Side-chain changes in a minibinder against a Rhodobacterales NADH dehydrogenase

The starting design was an 81-residue helical minibinder, lying with its first and fourth helices against an NADH dehydrogenase from Rhodobacterales, or possibly one domain of that protein. Every structure and outcome here came from computational prediction, and no binding was measured in the laboratory.

Target sequence: MKTFVKTTTLCLALSPLAAFAQDVEVTDDQLDSLRAAMVTAGCTIADEASATLVETTTGFNEETLSSIVAQLRVLNEIVDASDEGGITLISGACAS

Starting design: ESKKKYFLKLLKIVGKDPAKLVEAVNKHPELKKKLEKVAEASGGLDITNPIQLIKIEVKFIKEAPDDDADKVLDILKDAVD

Predicted starting complex, target first:
Amino acid sequence: MKTFVKTTTLCLALSPLAAFAQDVEVTDDQLDSLRAAMVTAGCTIADEASATLVETTTGFNEETLSSIVAQLRVLNEIVDASDEGGITLISGACAS
Amino acid sequence: ESKKKYFLKLLKIVGKDPAKLVEAVNKHPELKKKLEKVAEASGGLDITNPIQLIKIEVKFIKEAPDDDADKVLDILKDAVD
């Protein structure tokens, strides 16, 4: 007799990251966009001109940029630029 | 207006130690009250959620008087240094 099932193993695989990241999390596309914009800006956002260039290149507002930067810092991809403020990307094309 | 310098200072803080940033806010009741007003005005953001706290901090430094923005950024920088 067979019953069956094939049921499946359904796991609702909500990974822990997905459960933590409901709909305010930073996406991979956002990370890539900011990485590319920082390369174009010279790997550093440390003055009004570079900040504005990154904002216009990505289309992200300051709230979104800050969230993406926070995630890049968790990933160890940025360091502080100076005591006055700013960040420097150290991953990817900016790694030398 | 010329708030980009505060934004640049905030970029050095975000992501460094989210638990210490939340703790620093809790240790400073005057700061906490001001950030709670911004959180409420922003649709009820949660000041104890580290991701939402970033949004609250950005909105605060853009809207607050310069003296308040300086004080907040000093407190937060000290917490993660």

On helix 1, binder K4 formed salt bridges with target E55 and E62, F7 lay against target E62 and L65, and L8 nestled into the target loops around A46 and G86. Binder L11 and V14 covered target V69, while K12 and K16 reached toward target D80. From helix 4, binder I51, I54, V58, K59 and K62 met target V24, S66, E62 and E63. Each design added substitutions to the best sequence so far, which I will call the parent sequence.

The first design was K4I/K55E. Besides its salt bridges, binder K4 had touched target E48 and A51, while K55 had only grazed target V24, E63 and S67. The design scored about level with the parent sequence, which was retained. I4 kept only target E48, and binder E55 leaned on target E63. Binder K62 gained a salt bridge to target E63, perhaps offsetting those lost at position 4.

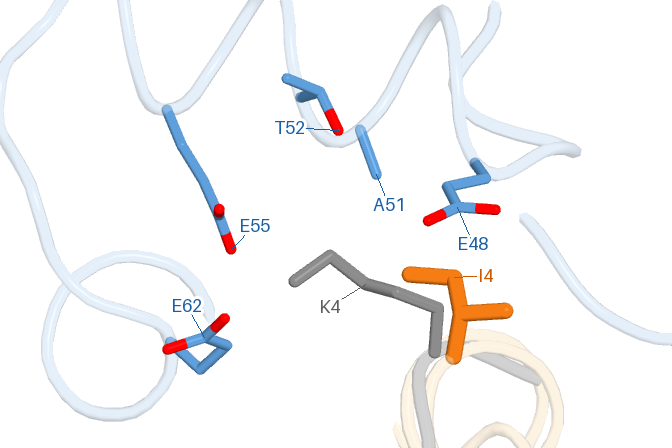
K4I near target E48, E55 and E62, with the old side chain gray, the new one orange and target residues blue. Dashes in these pictures mark polar contacts in a single prediction; some don't hold up in repeat predictions, and the text doesn't count them.

K9Y/K55E paired the same helix 4 substitution with a change at binder K9, which had skimmed target E84 and G85. Again the score was essentially unchanged, and the parent stayed. Y9 rested on target E84, and binder L8 lost target G85. A ring at this edge of the interface seemed to add little.

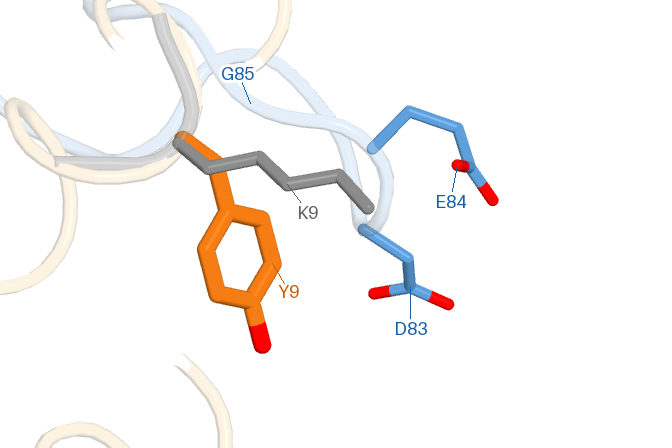
K9Y beside target D83, E84 and G85.

Next came L8Y/L11M. Binder L8 had contacted target I45, A46, D47, G85 and G86, and L11 had lain against target V69 and I87. This design scored far below the parent sequence. Both backbone hydrogen bonds survived, from position 8 to target G86 and from position 11 to target R73. Y8 lost target I45, which M11 picked up. The leucines may have fitted this surface more closely, though the cost could not be assigned to either substitution.

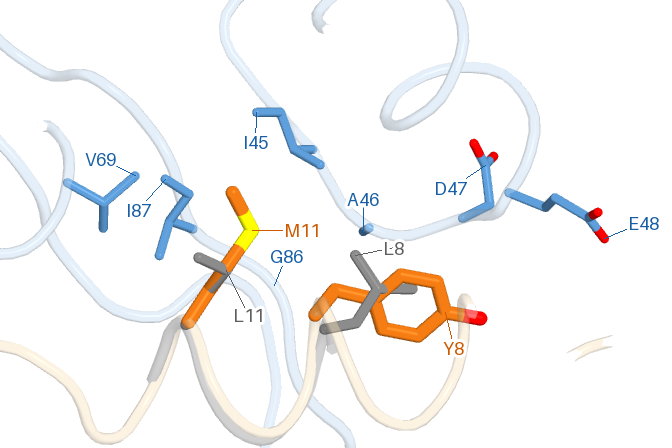
L8Y/L11M among target I45, A46, V69, G86 and I87.

N49K/E63T changed binder residues in a loop and in helix 4, neither of which had kept any lasting contact with the target. It scored above the parent sequence and took its place. K49 now touched target D23, as did binder I51, and both I51 and Q52 made hydrogen bonds to D23 involving backbone atoms. T63 stayed clear of the target. Adding a positive charge and removing a negative one plausibly suited this acidic surface, but neither substitution was tested alone.

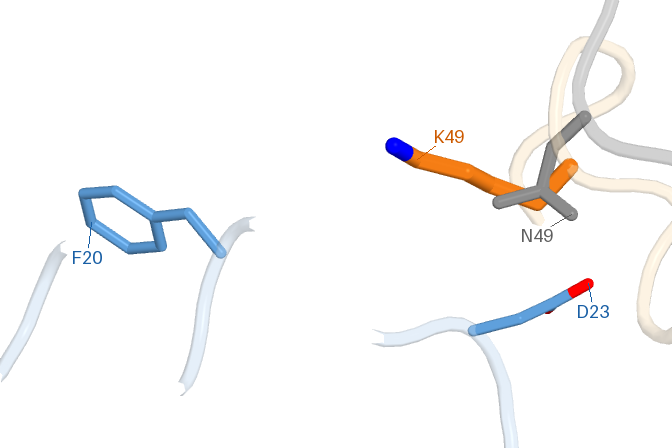
N49K with target F20 and D23.

In L8M/P50D, the binder's loop-bound leucine was exchanged along with P50, which had brushed target D23. The result fell below the parent sequence. M8 retained most of the leucine's partners but not target D47, and D50 made no persistent contact. The hydrogen bonds from binder I51 and Q52 to target D23 disappeared. An aspartate might have repelled D23, or losing proline might have loosened the start of helix 4, and the more flexible methionine could also have contributed.

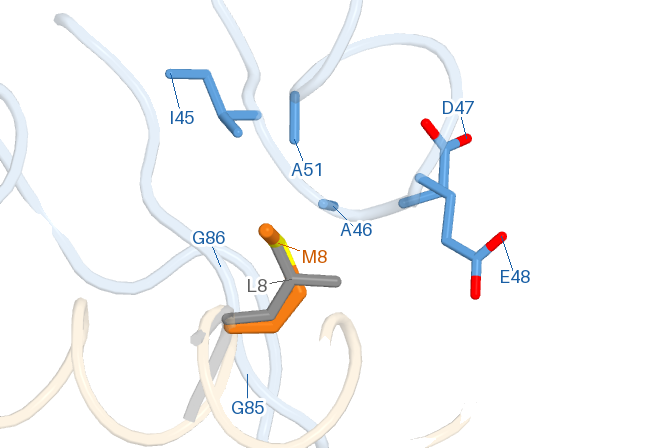
L8M against target I45, A46, D47, G85 and G86.

K9Y/K16Y/K55R replaced three binder lysines. K9 had been marginal and K55 had touched target E63, while K16 had formed a salt bridge with target D80 despite lying against the like-charged R73. The design scored well below the parent sequence. Y9 met target E84, Y16 exchanged the salt bridge for a hydrogen bond, and R55 reached target V24 and S67. Binder L11 lost its hydrogen bond to target R73. Since K9Y had been tolerated earlier, losing the charge at position 16 was a reasonable suspect, though R55 could not be excluded.

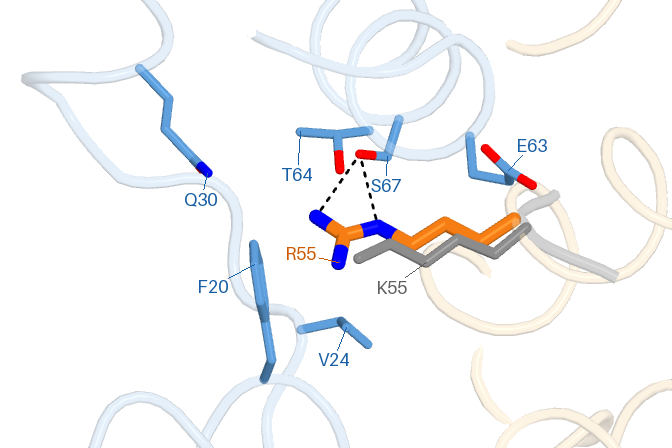
K55R near target V24, E63 and S67.

The following design was K12R/I51M. Binder K12 had lain along target D80, S82 and G85, hydrogen bonding to the backbone of S82 and D83, and I51 had sat on target D23 and V24. Its score matched the parent's closely, so neither substitution was kept. R12 added salt bridges with target D80 and D83, and M51 extended to target S67. Meanwhile binder L8, L11 and K49 lost target G85, I87 and D23 respectively, so gains and losses may have cancelled.

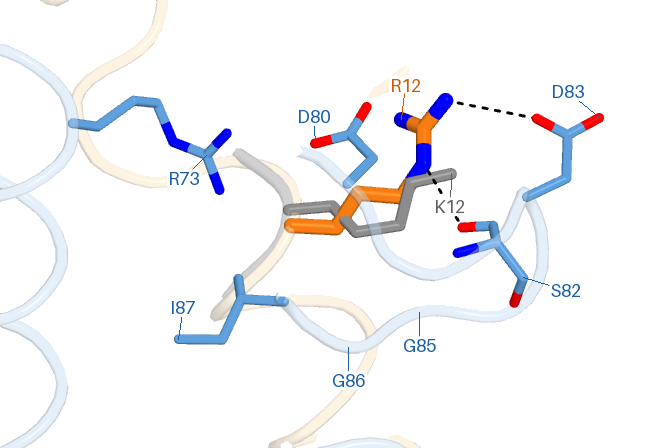
K12R with target R73, D80, S82 and D83.

K4R/I51M put an arginine at binder position 4, where lysine had bridged target E55 and E62, and again replaced the isoleucine on target D23 and V24. There was no real movement in the score, and the parent stood. R4 kept those bridges, added one to target E48 and hydrogen bonded to target T52. M51 reached target S67 but lost the hydrogen bond to D23, and binder K62 lost its bridge to target E63. The richer network around the arginine did not bring a net gain in this pairing.

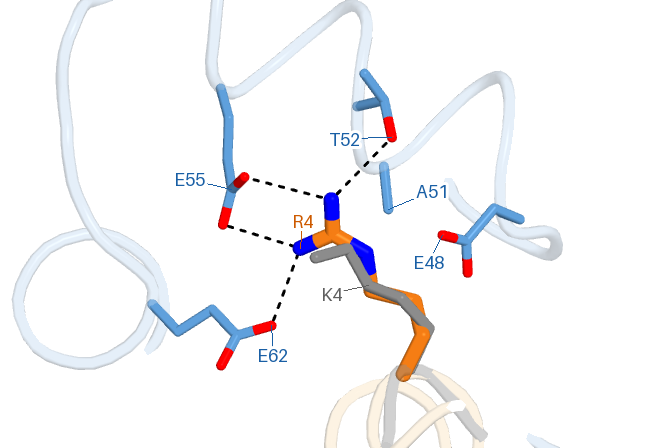
K4R among target E48, T52, E55 and E62.

K4Q/K16R/I54E altered the binder lysines facing the target's glutamates and D80, together with I54, which had rested on target S66. It scored far beneath the parent sequence. Q4 kept only target E48, R16 preserved the bridge to D80, and E54 made just glancing contact with target S66 and A70. An uncharged residue at position 4 had been tolerated before, so the likelier problem was replacing a hydrophobic contact with a carboxylate facing an acidic target.

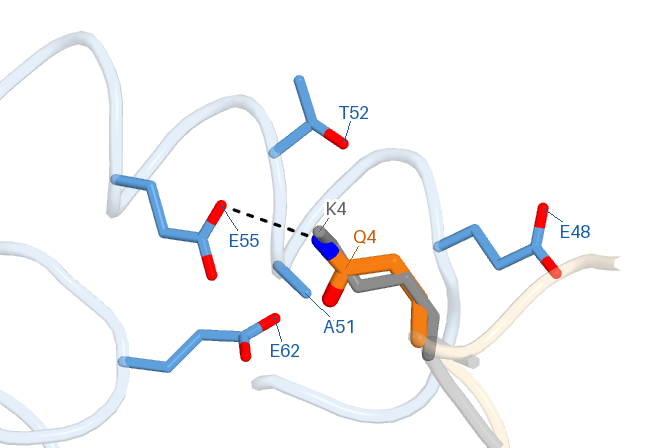
K4Q near target E48, E55 and E62.

With K4R/G15Y, the arginine for binder K4 was joined by a tyrosine for G15, a loop residue that had lightly touched target A70, R73 and V74. The score dropped far below that of the parent sequence. R4 still bridged target E55 and E62, and Y15 lay on target A70, but binder V14 lost target V69. Because K4R had been harmless with I51M, suspicion fell on the tyrosine. Glycine allows backbone turns that other residues resist, and this loop may have needed that freedom or simply lacked room.

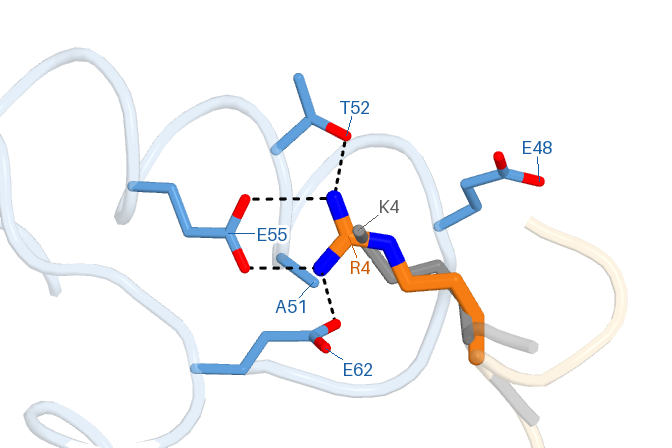
K4R alongside target E48, A51, T52, E55 and E62.

L8I/V14I/K55A changed binder L8 in the target loops, V14 on target V69 and A70, and K55 on target E63. This one came in below the parent sequence. I8 lost target I45, I14 traded target A70 for S66, and A55 hardly reached target E63. Contacts from binder K49 and I51 to target D23 were also lost. Isoleucine branches closer to the backbone than leucine and is larger than valine, so small mismatches of shape may have added up.

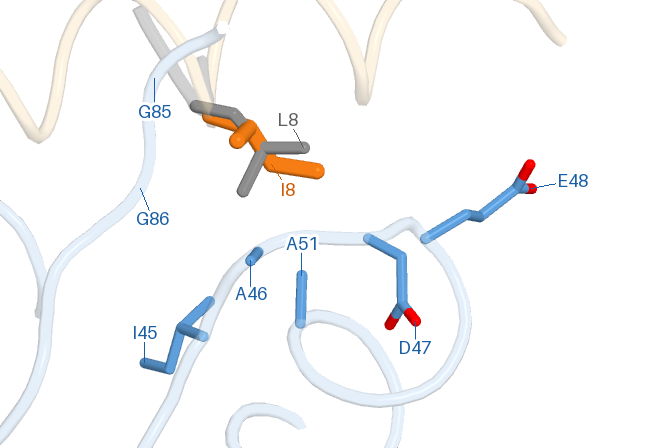
L8I beside target I45, A46, D47 and G86.

Then came F7K/L8S/G15I. Binder F7 had covered target E62 and L65, L8 had contacted target I45 through D47, and G15 had sat lightly by target R73. The design scored far under the parent sequence. The prediction could not place it reliably, so no new contacts could be read. Removing two hydrophobic side chains while crowding the loop probably took away much of what positioned helix 1.

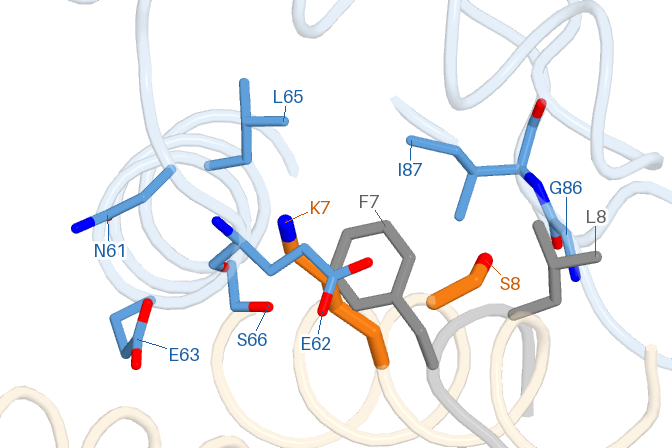
L8S and F7K, laid onto the parent's pose, near target E62, L65, G86 and I87.

S2E/F7R/L11N involved binder S2, which had no regular partner, F7 on target E62 and L65, and L11 on target S66, V69 and I87. It too scored far below the parent sequence. E2 remained unengaged. R7 formed salt bridges with target E55 and E62 but left L65, and N11 kept only the backbone hydrogen bond to target R73. New charge pairs apparently could not replace the hydrophobic cover.

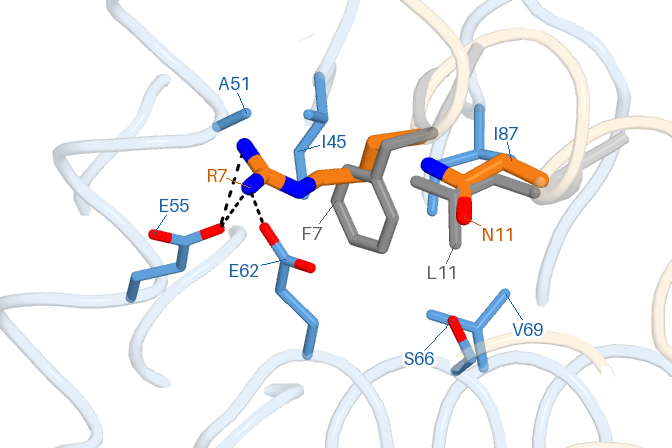
F7R/L11N with target E55, E62, S66, V69 and I87.

E1S/K4R/K12R changed the binder's terminal glutamate, which had stayed off the target, along with K4 at target E55 and E62 and K12 along the target's D80 to G85 stretch. The design scored above the parent sequence and became the new parent. S1 grazed target E48. R4 bridged target E48, E55 and E62 and hydrogen bonded to T52, while R12 bridged target D80 and D83. Arginine's broad guanidinium group suits clustered carboxylates, and removing E1 may have eased repulsion near target E48. Each arginine had made no net difference alongside I51M, so the credit belonged to the combination.

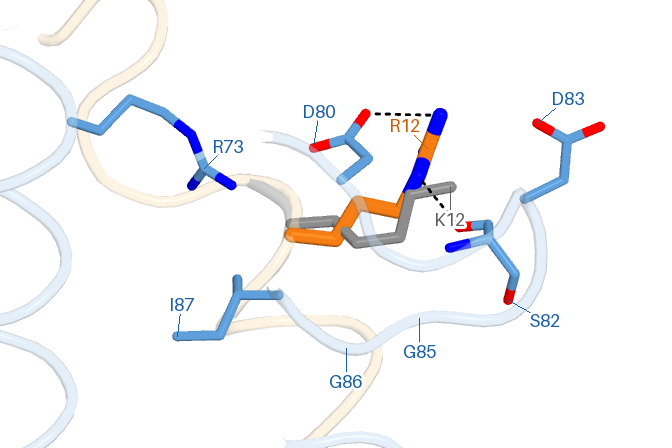
K12R among target R73, D80, S82, D83 and G85.

F7Y/L11E added a hydroxyl to the binder ring on target E62 and L65, and put a charge in place of the leucine on target S66, V69 and I87. It landed far below the new parent sequence. No dependable binding arrangement emerged. Burying a carboxylate against valine and isoleucine was the likeliest cause, although the tyrosine was not tested separately.

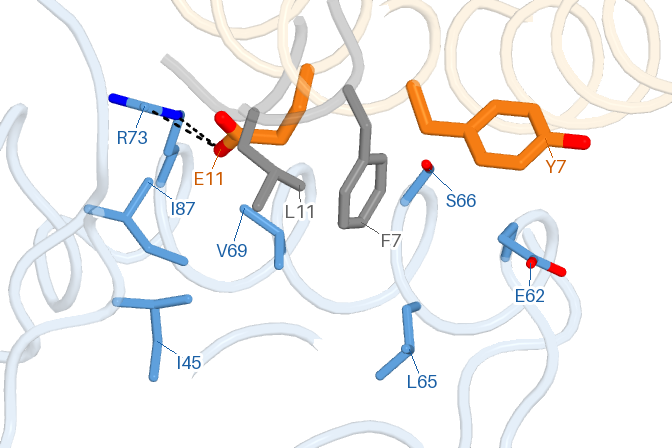
L11E and F7Y near target E62, L65, V69 and I87.

S2M/A41E/I51M combined binder S2 and A41, neither in sustained contact with the target, with I51, which lay on target V24. It scored on a par with the parent sequence and was not adopted. M2 and E41 stayed away from the interface. M51 moved to target S67, and binder Q52 lost target V24, suggesting that this edge could rearrange at little cost.

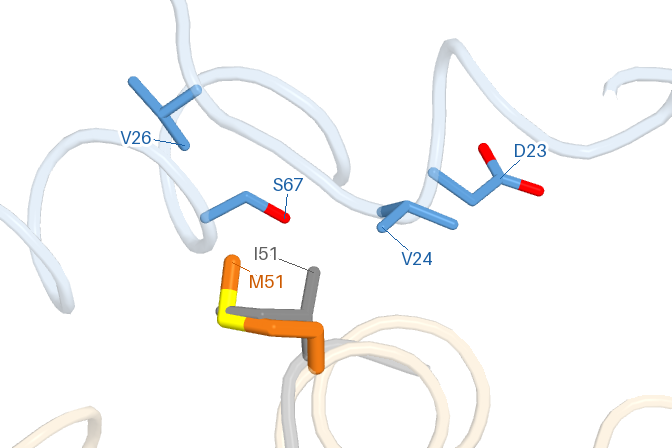
I51M near target D23, V24 and S67.

The best design overall therefore carried E1S/K4R/K12R/N49K/E63T. It scored far above the starting design, and its interface was predicted with confidence, although the earlier contacts with target D23 were no longer evident.

Final design: SSKRKYFLKLLRIVGKDPAKLVEAVNKHPELKKKLEKVAEASGGLDITKPIQLIKIEVKFIKTAPDDDADKVLDILKDAVD

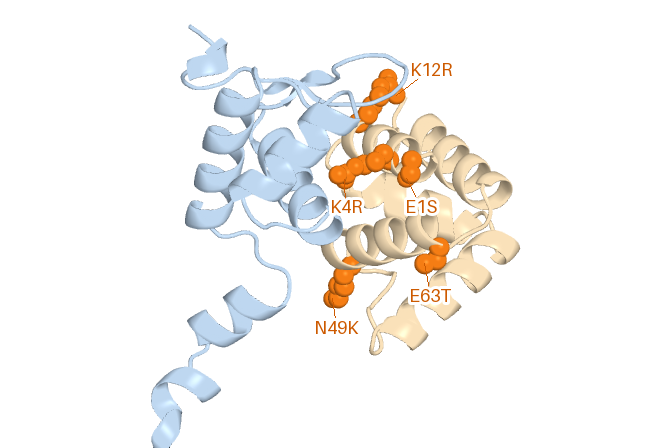
The final complex, with the target pale blue, the binder pale orange and side chains that differ from the start as orange spheres.

Taken together, the predictions favored a hydrophobic center flanked by positive charge. In the center, they favored binder F7 on target L65, L8 by target I45 and G86, and L11 and V14 over target V69, with glycine at position 15 and isoleucine at 54. Every design that altered one of these scored lower, though always with other substitutions present. On the flanks, they favored arginine at binder position 4 for target E48, E55 and E62, arginine at 12 for target D80 and D83, a basic residue at 16 for D80, and a less acidic binder overall. Binder positions 9, 51 and 55 looked more forgiving. The changes to avoid, for predicted binding, were polar or charged residues in the hydrophobic center, reshaped leucines, bulk at position 15, and probably new carboxylates at positions 50 and 54.